Antibody Fv variants against a helical site on histone H1

The site on histone H1 from Bacteroidota posed a problem of mixed chemistry: its helices presented acidic, basic and aliphatic side chains close together, and a single antibody surface had to accommodate them all. Every structure and outcome below came from computational prediction, and none was checked by experiment.

Target sequence: MEEKFAQLKSIVTILETDMEKFVHKGNKSAGIRLRKNLQEMRELAADLRKEILATRNNTKMKVKV

Starting Fv: VH: QVQLVQSGAEVKKPGASVKVSCKASGYLSDQDRIHWVRQAPGQGLEWMGRIWINANLTKYAPRLQDRVTMTRDTSTSTVYMELSSLRSEDTAVYYCARLDGGNNLYWGQGTTVTVSS VL: DVVMTQSPLSLPVTLGQPASISCKSSQSLVDEDGDTSLNWFQQRPGQSPRRLIYWVSNRDSGVPDRFSGSGSGTDFTLKISRVEAEDVGVYYCMQSHGKHSTFGQGTRLEIK

This is the structural model for those sequences.
């Protein structure tokens, strides 16, 4: 769970260069790479959502007393 | 200008593990992915998995996911593929392939792994 | 996983004649952007594989223009307009549409 969250943060950092190239320099290849890499982030985020649900169902969420 | 150099041939017993290295010349970019493909004698190509190096994000073929691990050492520009619980069916040539941000694909020379009793 | 089926598996061809290799996928390879991640590889005897075609029809750098790819959805074709002696080898299609890539079983091209 925490590893996947750290990977999401790492990918966002990697995307910053291509975001700059696409938005401010009109680099069309950067746009293609952005969409490819965002697709991988979408898959990773979906996996993390499944882990969160499985953890919630197995451990029952703690209730503050 | 980019070259991939793989570690040397290996002979293993059933049940052992093997770790094959793939070293890139120069430094790796943040877009670089290393794929692993193997080929048993007289057989076709089988995709084993891929590591996106800077994200440290892996994907593995379902047939192999319980036995394969791909890792990286960014300080040496090296990727490793480790296959455990070896069987005779794992006898193959193992290739690494680098896919860069420009969609260029570069191949290592291959590493022969022989699993025999 | 997506199954890739090639035909023929063995293709004897006369030098200078055209050759055609079929690849069929068990499901559509079109993604939500409309892109189709279908690739063709060549492996000459004793060599590492080499990519020829990516995204159905785009030739990789240094690939001769006698190689062409076509197709859509689930049906794809690699064509060689005039076979040369250096084209001997095994040809594989590969999909990279889903989470996992898969190869076809290969087509052995030989000069008869």
């Amino acid at each position: 769970m925490e590893e996947k969250f750290a990977q999401l943060k790492s990918i966002v950092t990697i995307l910053e260069t291509d975001m700059e190239k696409f938005v401010h320099k009109g680099n069309k290849s950067a746009g293609i790479r952005l969409r490819k890499n965002l697709q991988e982030m979408r898959e990773l985020a979906a996996d993390l959502r499944k882990e969160i649900l499985a953890t919630r169902n197995n451990t029952k969420m703690k209730v503050k007393v | 200008q980019v070259q991939l150099v793989q570690s040397g041939a290996e002979v293993k017993k059933p049940g052992a593990s093997v770790k094959v290295s793939c070293k890139a010349s120069g430094y790796l970019s943040d877009q670089d992915r290393i794929h692993w493909v193997r080929q048993a004698p007289g057989q076709g190509l089988e995709w084993m998995g891929r590591i996106w190096i800077n994200a440290n994000l892996t994907k593995y073929a379902p047939r192999l996911q319980d036995r394969v691990t791909m890792t990286r050492d960014t300080s040496t520009s090296t990727v490793y593929m480790e296959l455990s619980s070896l069987r005779s069916e794992d006898t193959a040539v193992y290739y690494c392939a680098r896919l860069d941000g420009g969609n260029n694909l570069y191949w290592g020379q291959g590493t022969t792994v022989t699993v025999s009793s | 996983d997506v199954v890739m089926t090639q035909s023929p598996l063995s293709l004897p061809v006369t030098l200078g004649q055209p050759a055609s290799i079929s690849c069929k996928s068990s499901q559509s390879l079109v993604d939500e952007d409309g892109d189709t991640s279908l690739n063709w590889f060549q492996q000459r005897p004793g060599q590492s594989p080499r990519r020829l075609i990516y995204w159905v029809s785009n030739r990789d750098s240094g690939v001769p223009d006698r190689f062409s790819g076509s197709g859509s959805g689930t049906d794809f074709t690699l064509k060689i307009s005039r076979v040369e002696a250096e084209d001997v080898g095994v040809y594989y299609c590969m999909q990279s549409h889903g989470k996992h890539s898969t190869f076809g079983q290969g087509t052995r091209l030989e000069i008869k």

Binder residues are marked HC (heavy chain) or LC (light chain), and unmarked residues belong to the target. Numbering is sequential along each chain and follows no antibody scheme. Each round mutated the working design, the best variant up to that point.

1. HC Leu57→Ile, in CDR-H2, left the prediction about level with the start. The leucine had rested against target Leu44, whereas isoleucine lay against Gln7 and Ile11, and HC Ala55 lost its contact with Ile11. One nonpolar contact appeared to have been traded for another, and the starting design was retained.

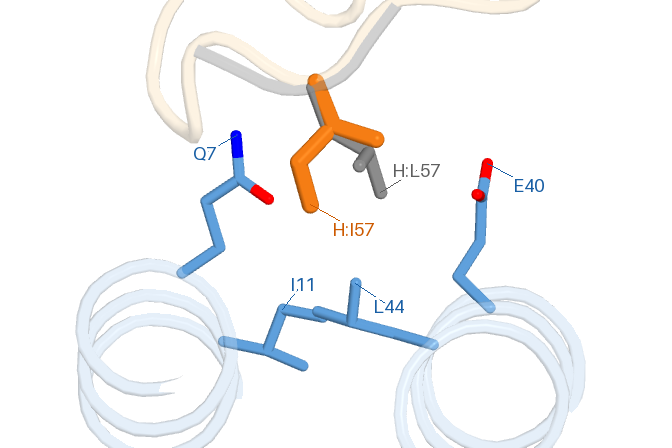
HC Leu57→Ile with target Gln7, Ile11, Glu40 and Leu44, showing the old side chain in gray, the new one in orange and target residues in blue. These views use one predicted model apiece and draw its polar contacts as dashes; a bond that most other predictions lack is treated as absent in the text.

2. HC Gly102→Asp in CDR-H3 and LC Lys99→Arg in CDR-L3 together came out ahead in the prediction. The aspartate formed a salt bridge with target Arg33, where glycine had made no lasting contact. The arginine kept the lysine's salt bridge to Asp47, and also lay along Glu43 and hydrogen-bonded to its backbone. Either mutation could have supplied the gain, and both entered the working design.

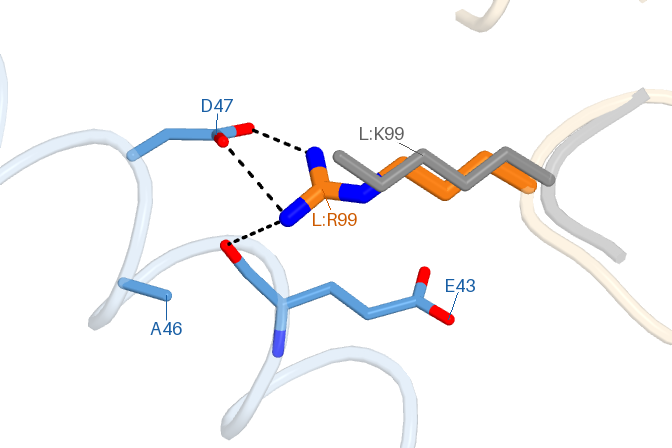
LC Lys99→Arg with target Glu43, Ala46 and Asp47.

3. With HC Trp52→Val, in CDR-H2, the modelled interface deteriorated sharply. The indole had spanned target Ile11, Ile14, Asn37 and Glu40, and without it the Fv could not be placed reliably. Valine, although hydrophobic, was probably too small to cover this surface. Tryptophan was retained.

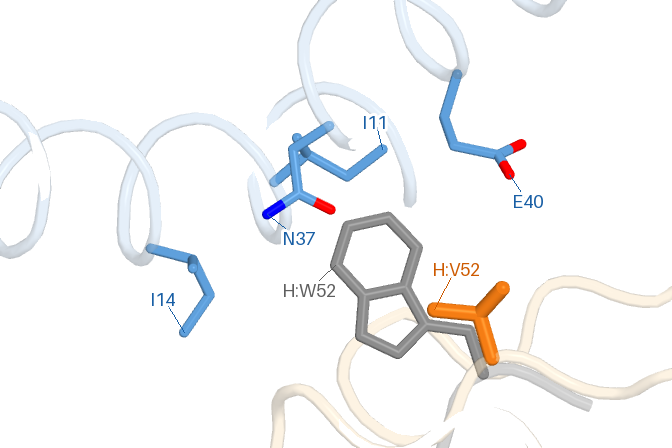
HC Trp52→Val with target Ile11, Ile14, Asn37 and Glu40.

4. LC Arg99→Glu fell behind the working design and was dropped. In place of the arginine's contacts with Glu43 and Asp47, it set a carboxylate near both acids, making repulsion the likely cause. A salt bridge from HC Lys59 to Glu40 also disappeared.

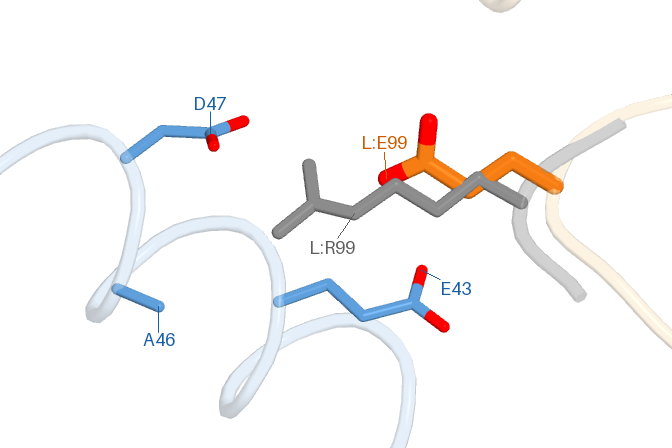
LC Arg99→Glu with target Glu43, Ala46 and Asp47.

5. HC Arg33→Leu, in CDR-H1, came out far behind in the prediction. Despite lying near the like-charged Lys36, the arginine had hydrogen-bonded to Asn37 and formed a salt bridge with Glu40. The leucine variant gave no dependable binding geometry, plausibly because an aliphatic side chain could supply neither interaction. Arginine stayed.

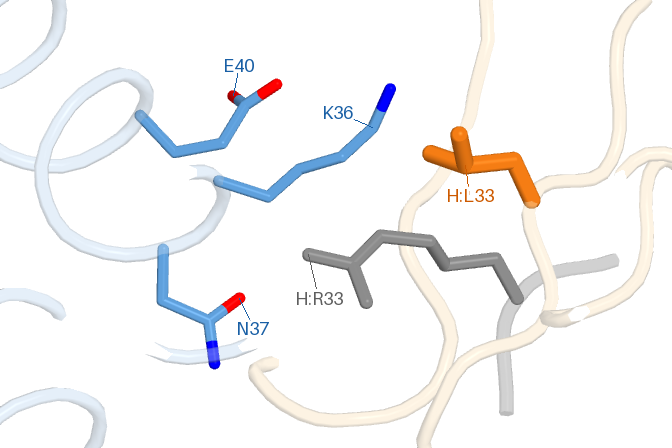
HC Arg33→Leu with target Lys36, Asn37 and Glu40.

6. Combining HC Arg50→Val, in CDR-H2, with LC Arg99→Glu caused a large deterioration, and neither was kept. The pair removed the arginines' salt bridges to Glu40 and Asp47, respectively, and the position of the Fv became uncertain. Because the LC mutation alone had cost less in round 4, losing HC Arg50 probably added to the damage.

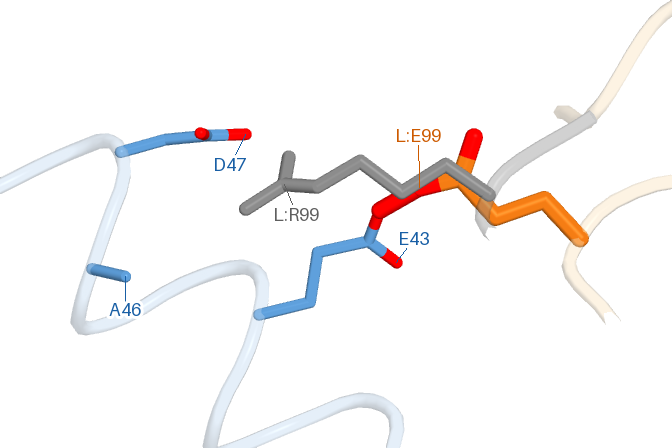
LC Arg99→Glu, one of this round's mutations, with target Glu43, Ala46 and Asp47.

7. HC Arg33→Tyr finished behind the working design and was set aside. Tyrosine leaned on Lys36 and hydrogen-bonded to Glu40, but the salt bridge and the bond to Asn37 were gone, as was the contact of HC Trp52 with Ile14. The loss was smaller than with leucine, suggesting that a neutral hydrogen-bond donor could partly replace arginine.

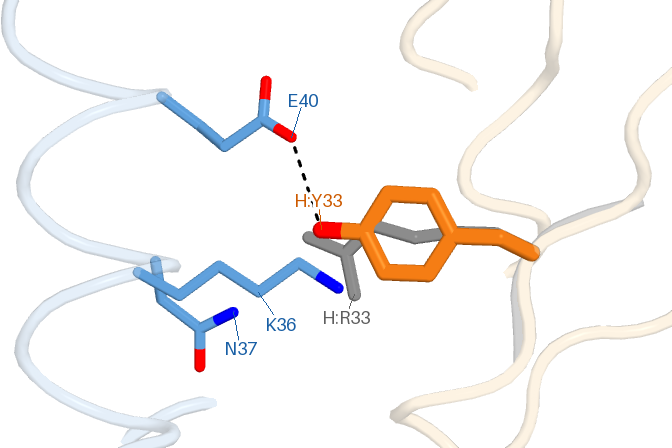
HC Arg33→Tyr with target Lys36, Asn37 and Glu40.

8. HC Gln31→Glu, in CDR-H1, made no appreciable difference and was not adopted. Glutamate preserved the packing against target Arg33 and the hydrogen bond to Asn37, but the bond to Asp18 gave way to a close approach of like charges. HC Asp102 lost its salt bridge, while LC Asp33 gained packing against Arg35. The contacts did not clearly explain why the added charge was tolerated.

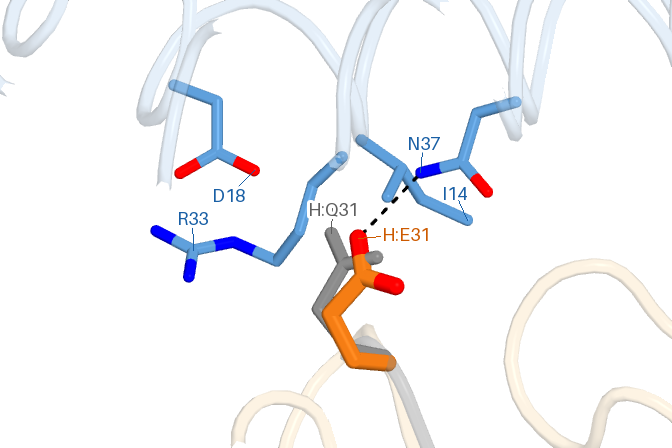
HC Gln31→Glu with target Ile14, Asp18, Arg33 and Asn37.

9. After LC Asp33→Trp, in CDR-L1, the prediction was essentially unchanged. The aspartate's salt bridge to Arg35 was replaced by ring contacts with Arg35 and Gln39. LC Asp35 took over the pairing with target Arg35, which may have compensated, and HC Arg33 gained contact with Lys36. The working design kept aspartate.

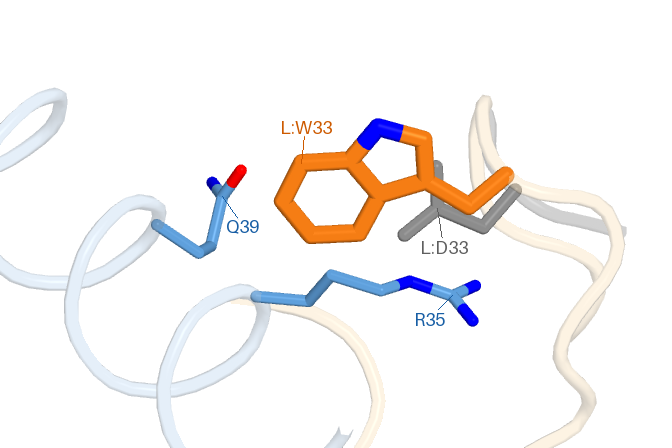
LC Asp33→Trp with target Arg35 and Gln39.

10. HC Asn54→Trp, in CDR-H2, came out about even and was not carried forward. Asparagine had only grazed Ile14, whereas tryptophan covered Ser10, Thr13 and Ile14 and hydrogen-bonded to the Ser10 backbone. The broader contact brought no predicted benefit, for no evident reason.

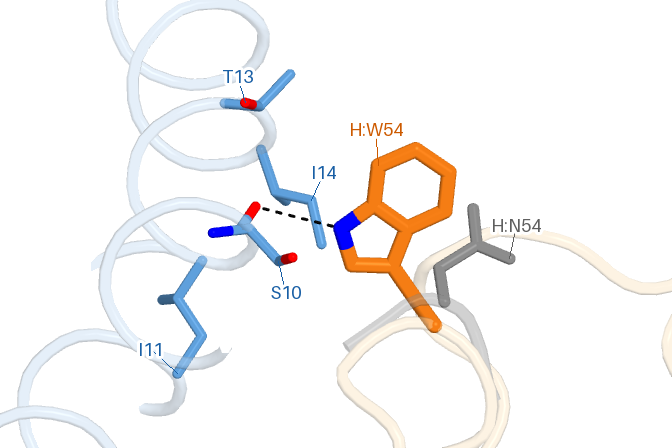
HC Asn54→Trp with target Ser10, Ile11, Thr13 and Ile14.

11. The modelled interface held steady with HC Asp30→Glu, in CDR-H1. Both acids lay against Ile14, so the extra methylene apparently offered nothing new. Aspartate remained.

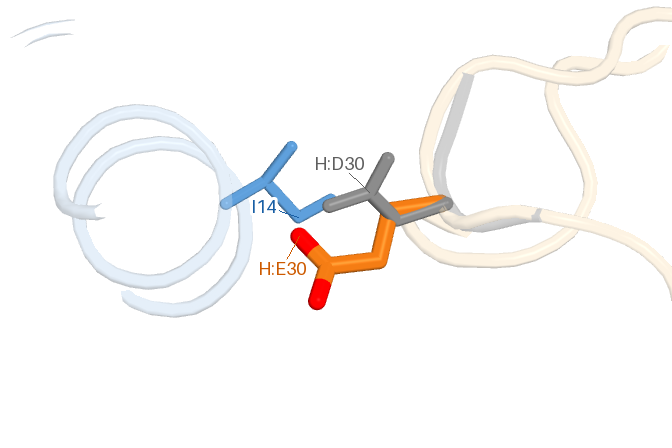
HC Asp30→Glu with target Ile14.

12. HC Arg50→Tyr came out behind in the prediction and was discarded. Tyrosine touched Glu40 and hydrogen-bonded to it, replacing the salt bridge. Packing shifted elsewhere, with HC Asn54 replacing HC Asp30 against Ile14 and contacts added at Lys36 and Arg35. As in round 7, Glu40 seemed to prefer a positive partner to a neutral donor.

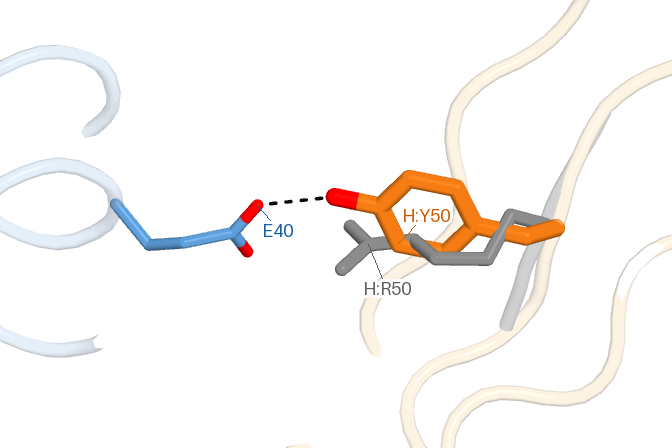
HC Arg50→Tyr with target Glu40.

13. When HC Leu57→Ile was paired with HC Gly101→Asp, in CDR-H3, the modelled interface deteriorated. Isoleucine settled against Gln7 and Ile11, which leucine had only brushed, while aspartate, like glycine, scarcely reached target Arg33. The salt bridges from HC Lys59 to Glu40 and from HC Asp102 to target Arg33 were lost. Round 1 had found isoleucine neutral in an earlier background, which cast suspicion on the aspartate, although it was not tested alone. Neither mutation was kept.

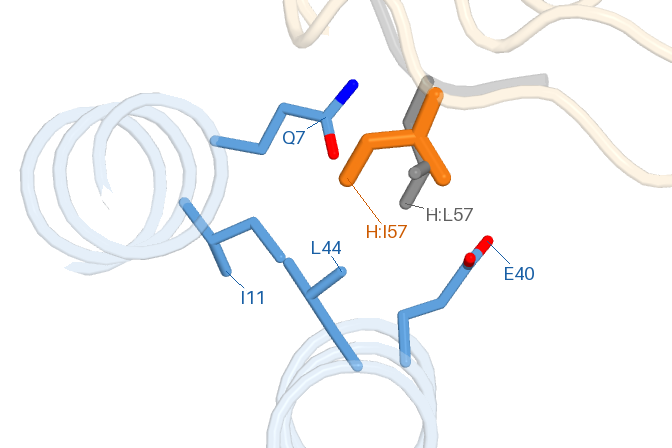
HC Leu57→Ile with target Gln7, Ile11, Glu40 and Leu44.

14. HC Gly101→Pro improved the modelled interface and joined the working design. Proline, like glycine, made only marginal contact with target Arg33, and HC Gln31 lost its packing against that residue, so the contacts did not explain the gain. The ring may have restrained CDR-H3 in a useful conformation, as glycine and aspartate would not.

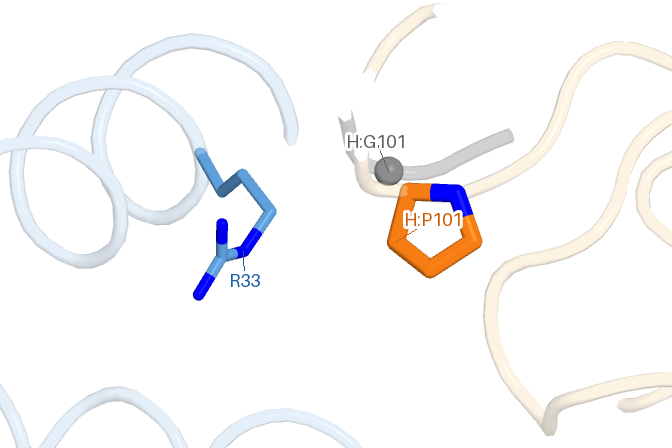
HC Gly101→Pro with target Arg33.

15. HC Asn54→Gly came out ahead in the prediction and was carried forward. Asparagine had skimmed Ser10 and Ile14, and glycine skimmed only Ile14, so no new contact accounted for the result. Since bulky tryptophan had been neutral here, backbone freedom in CDR-H2 seemed a likelier reason than relief of crowding.

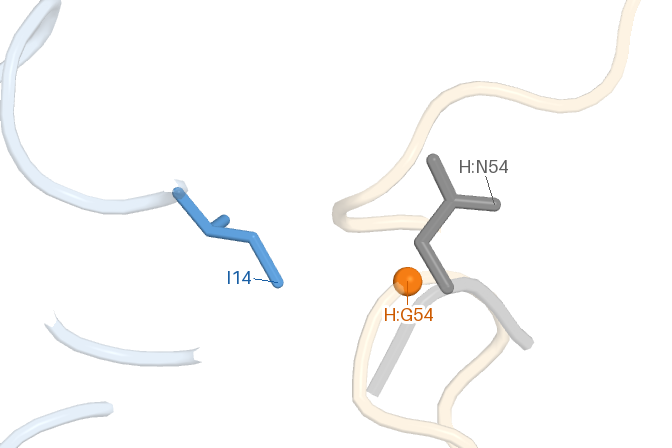
HC Asn54→Gly with target Ile14.

16. HC Ala55→Leu and HC Lys59→His, both in CDR-H2, together fell far behind and were rejected. Leucine extended the alanine's contact with Ile11 to Ser10 and Ile14, but histidine hardly reached Glu40, where lysine had formed salt bridges with Glu40 and Glu43. The backbone hydrogen bond between HC Asn56 and Gln7 vanished, as did the packing of HC Leu57 against Leu44 and LC Arg99 against Glu43. New contacts, including salt bridges from LC Asp31 and LC Asp33 to Lys36, did not compensate. Lost charge, added bulk or both could have been responsible.

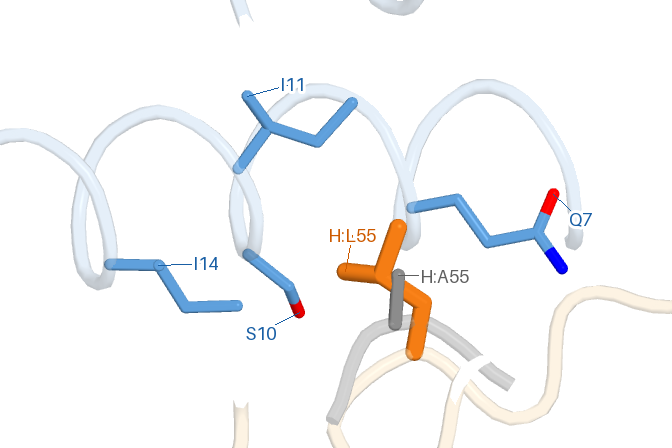
HC Ala55→Leu with target Gln7, Ser10, Ile11 and Ile14.

The best design overall was the working design from round 15, carrying HC Asn54→Gly, HC Gly101→Pro, HC Gly102→Asp and LC Lys99→Arg. It came out far ahead of the start in the prediction, and its interface was modelled with confidence.

Final Fv: VH: QVQLVQSGAEVKKPGASVKVSCKASGYLSDQDRIHWVRQAPGQGLEWMGRIWIGANLTKYAPRLQDRVTMTRDTSTSTVYMELSSLRSEDTAVYYCARLDPDNNLYWGQGTTVTVSS VL: DVVMTQSPLSLPVTLGQPASISCKSSQSLVDEDGDTSLNWFQQRPGQSPRRLIYWVSNRDSGVPDRFSGSGSGTDFTLKISRVEAEDVGVYYCMQSHGRHSTFGQGTRLEIK

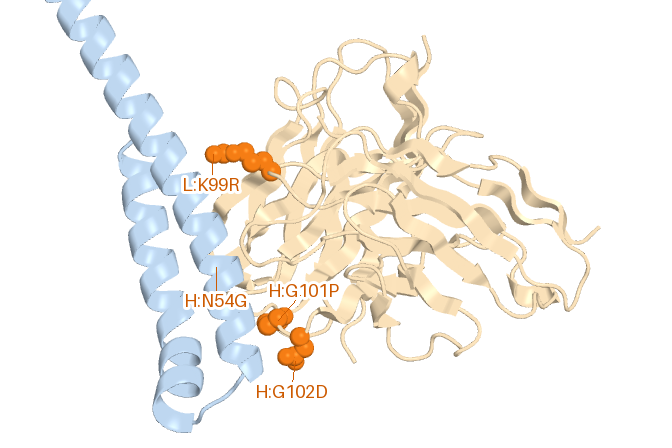
The final complex, with the target in pale blue, the binder in pale orange and side chains that differ from the start as orange spheres.

Taken together, the predictions favored a large aromatic side chain, HC Trp52, across target Ile11, Ile14, Asn37 and Glu40, accompanied by positive charge along the acidic stretch. HC Arg33 and HC Arg50 paired with Glu40, HC Lys59 with Glu40 and Glu43, and LC Arg99 with Asp47. The target's Arg33, Arg35 and Arg42 were met by HC Asp102, LC Asp33 and LC Glu32, respectively, although tryptophan served about as well at LC position 33. Proline at HC position 101 and glycine at HC position 54 were favored despite minimal contact, possibly through loop shape, while conservative single mutations at HC positions 30, 31 and 57 mattered little. The predictions disfavored shrinking HC Trp52, replacing the arginines facing Glu40 with neutral residues and placing an acid beside Glu43 and Asp47, as well as the pairings of HC Leu55 with HC His59 and HC Ile57 with HC Asp101.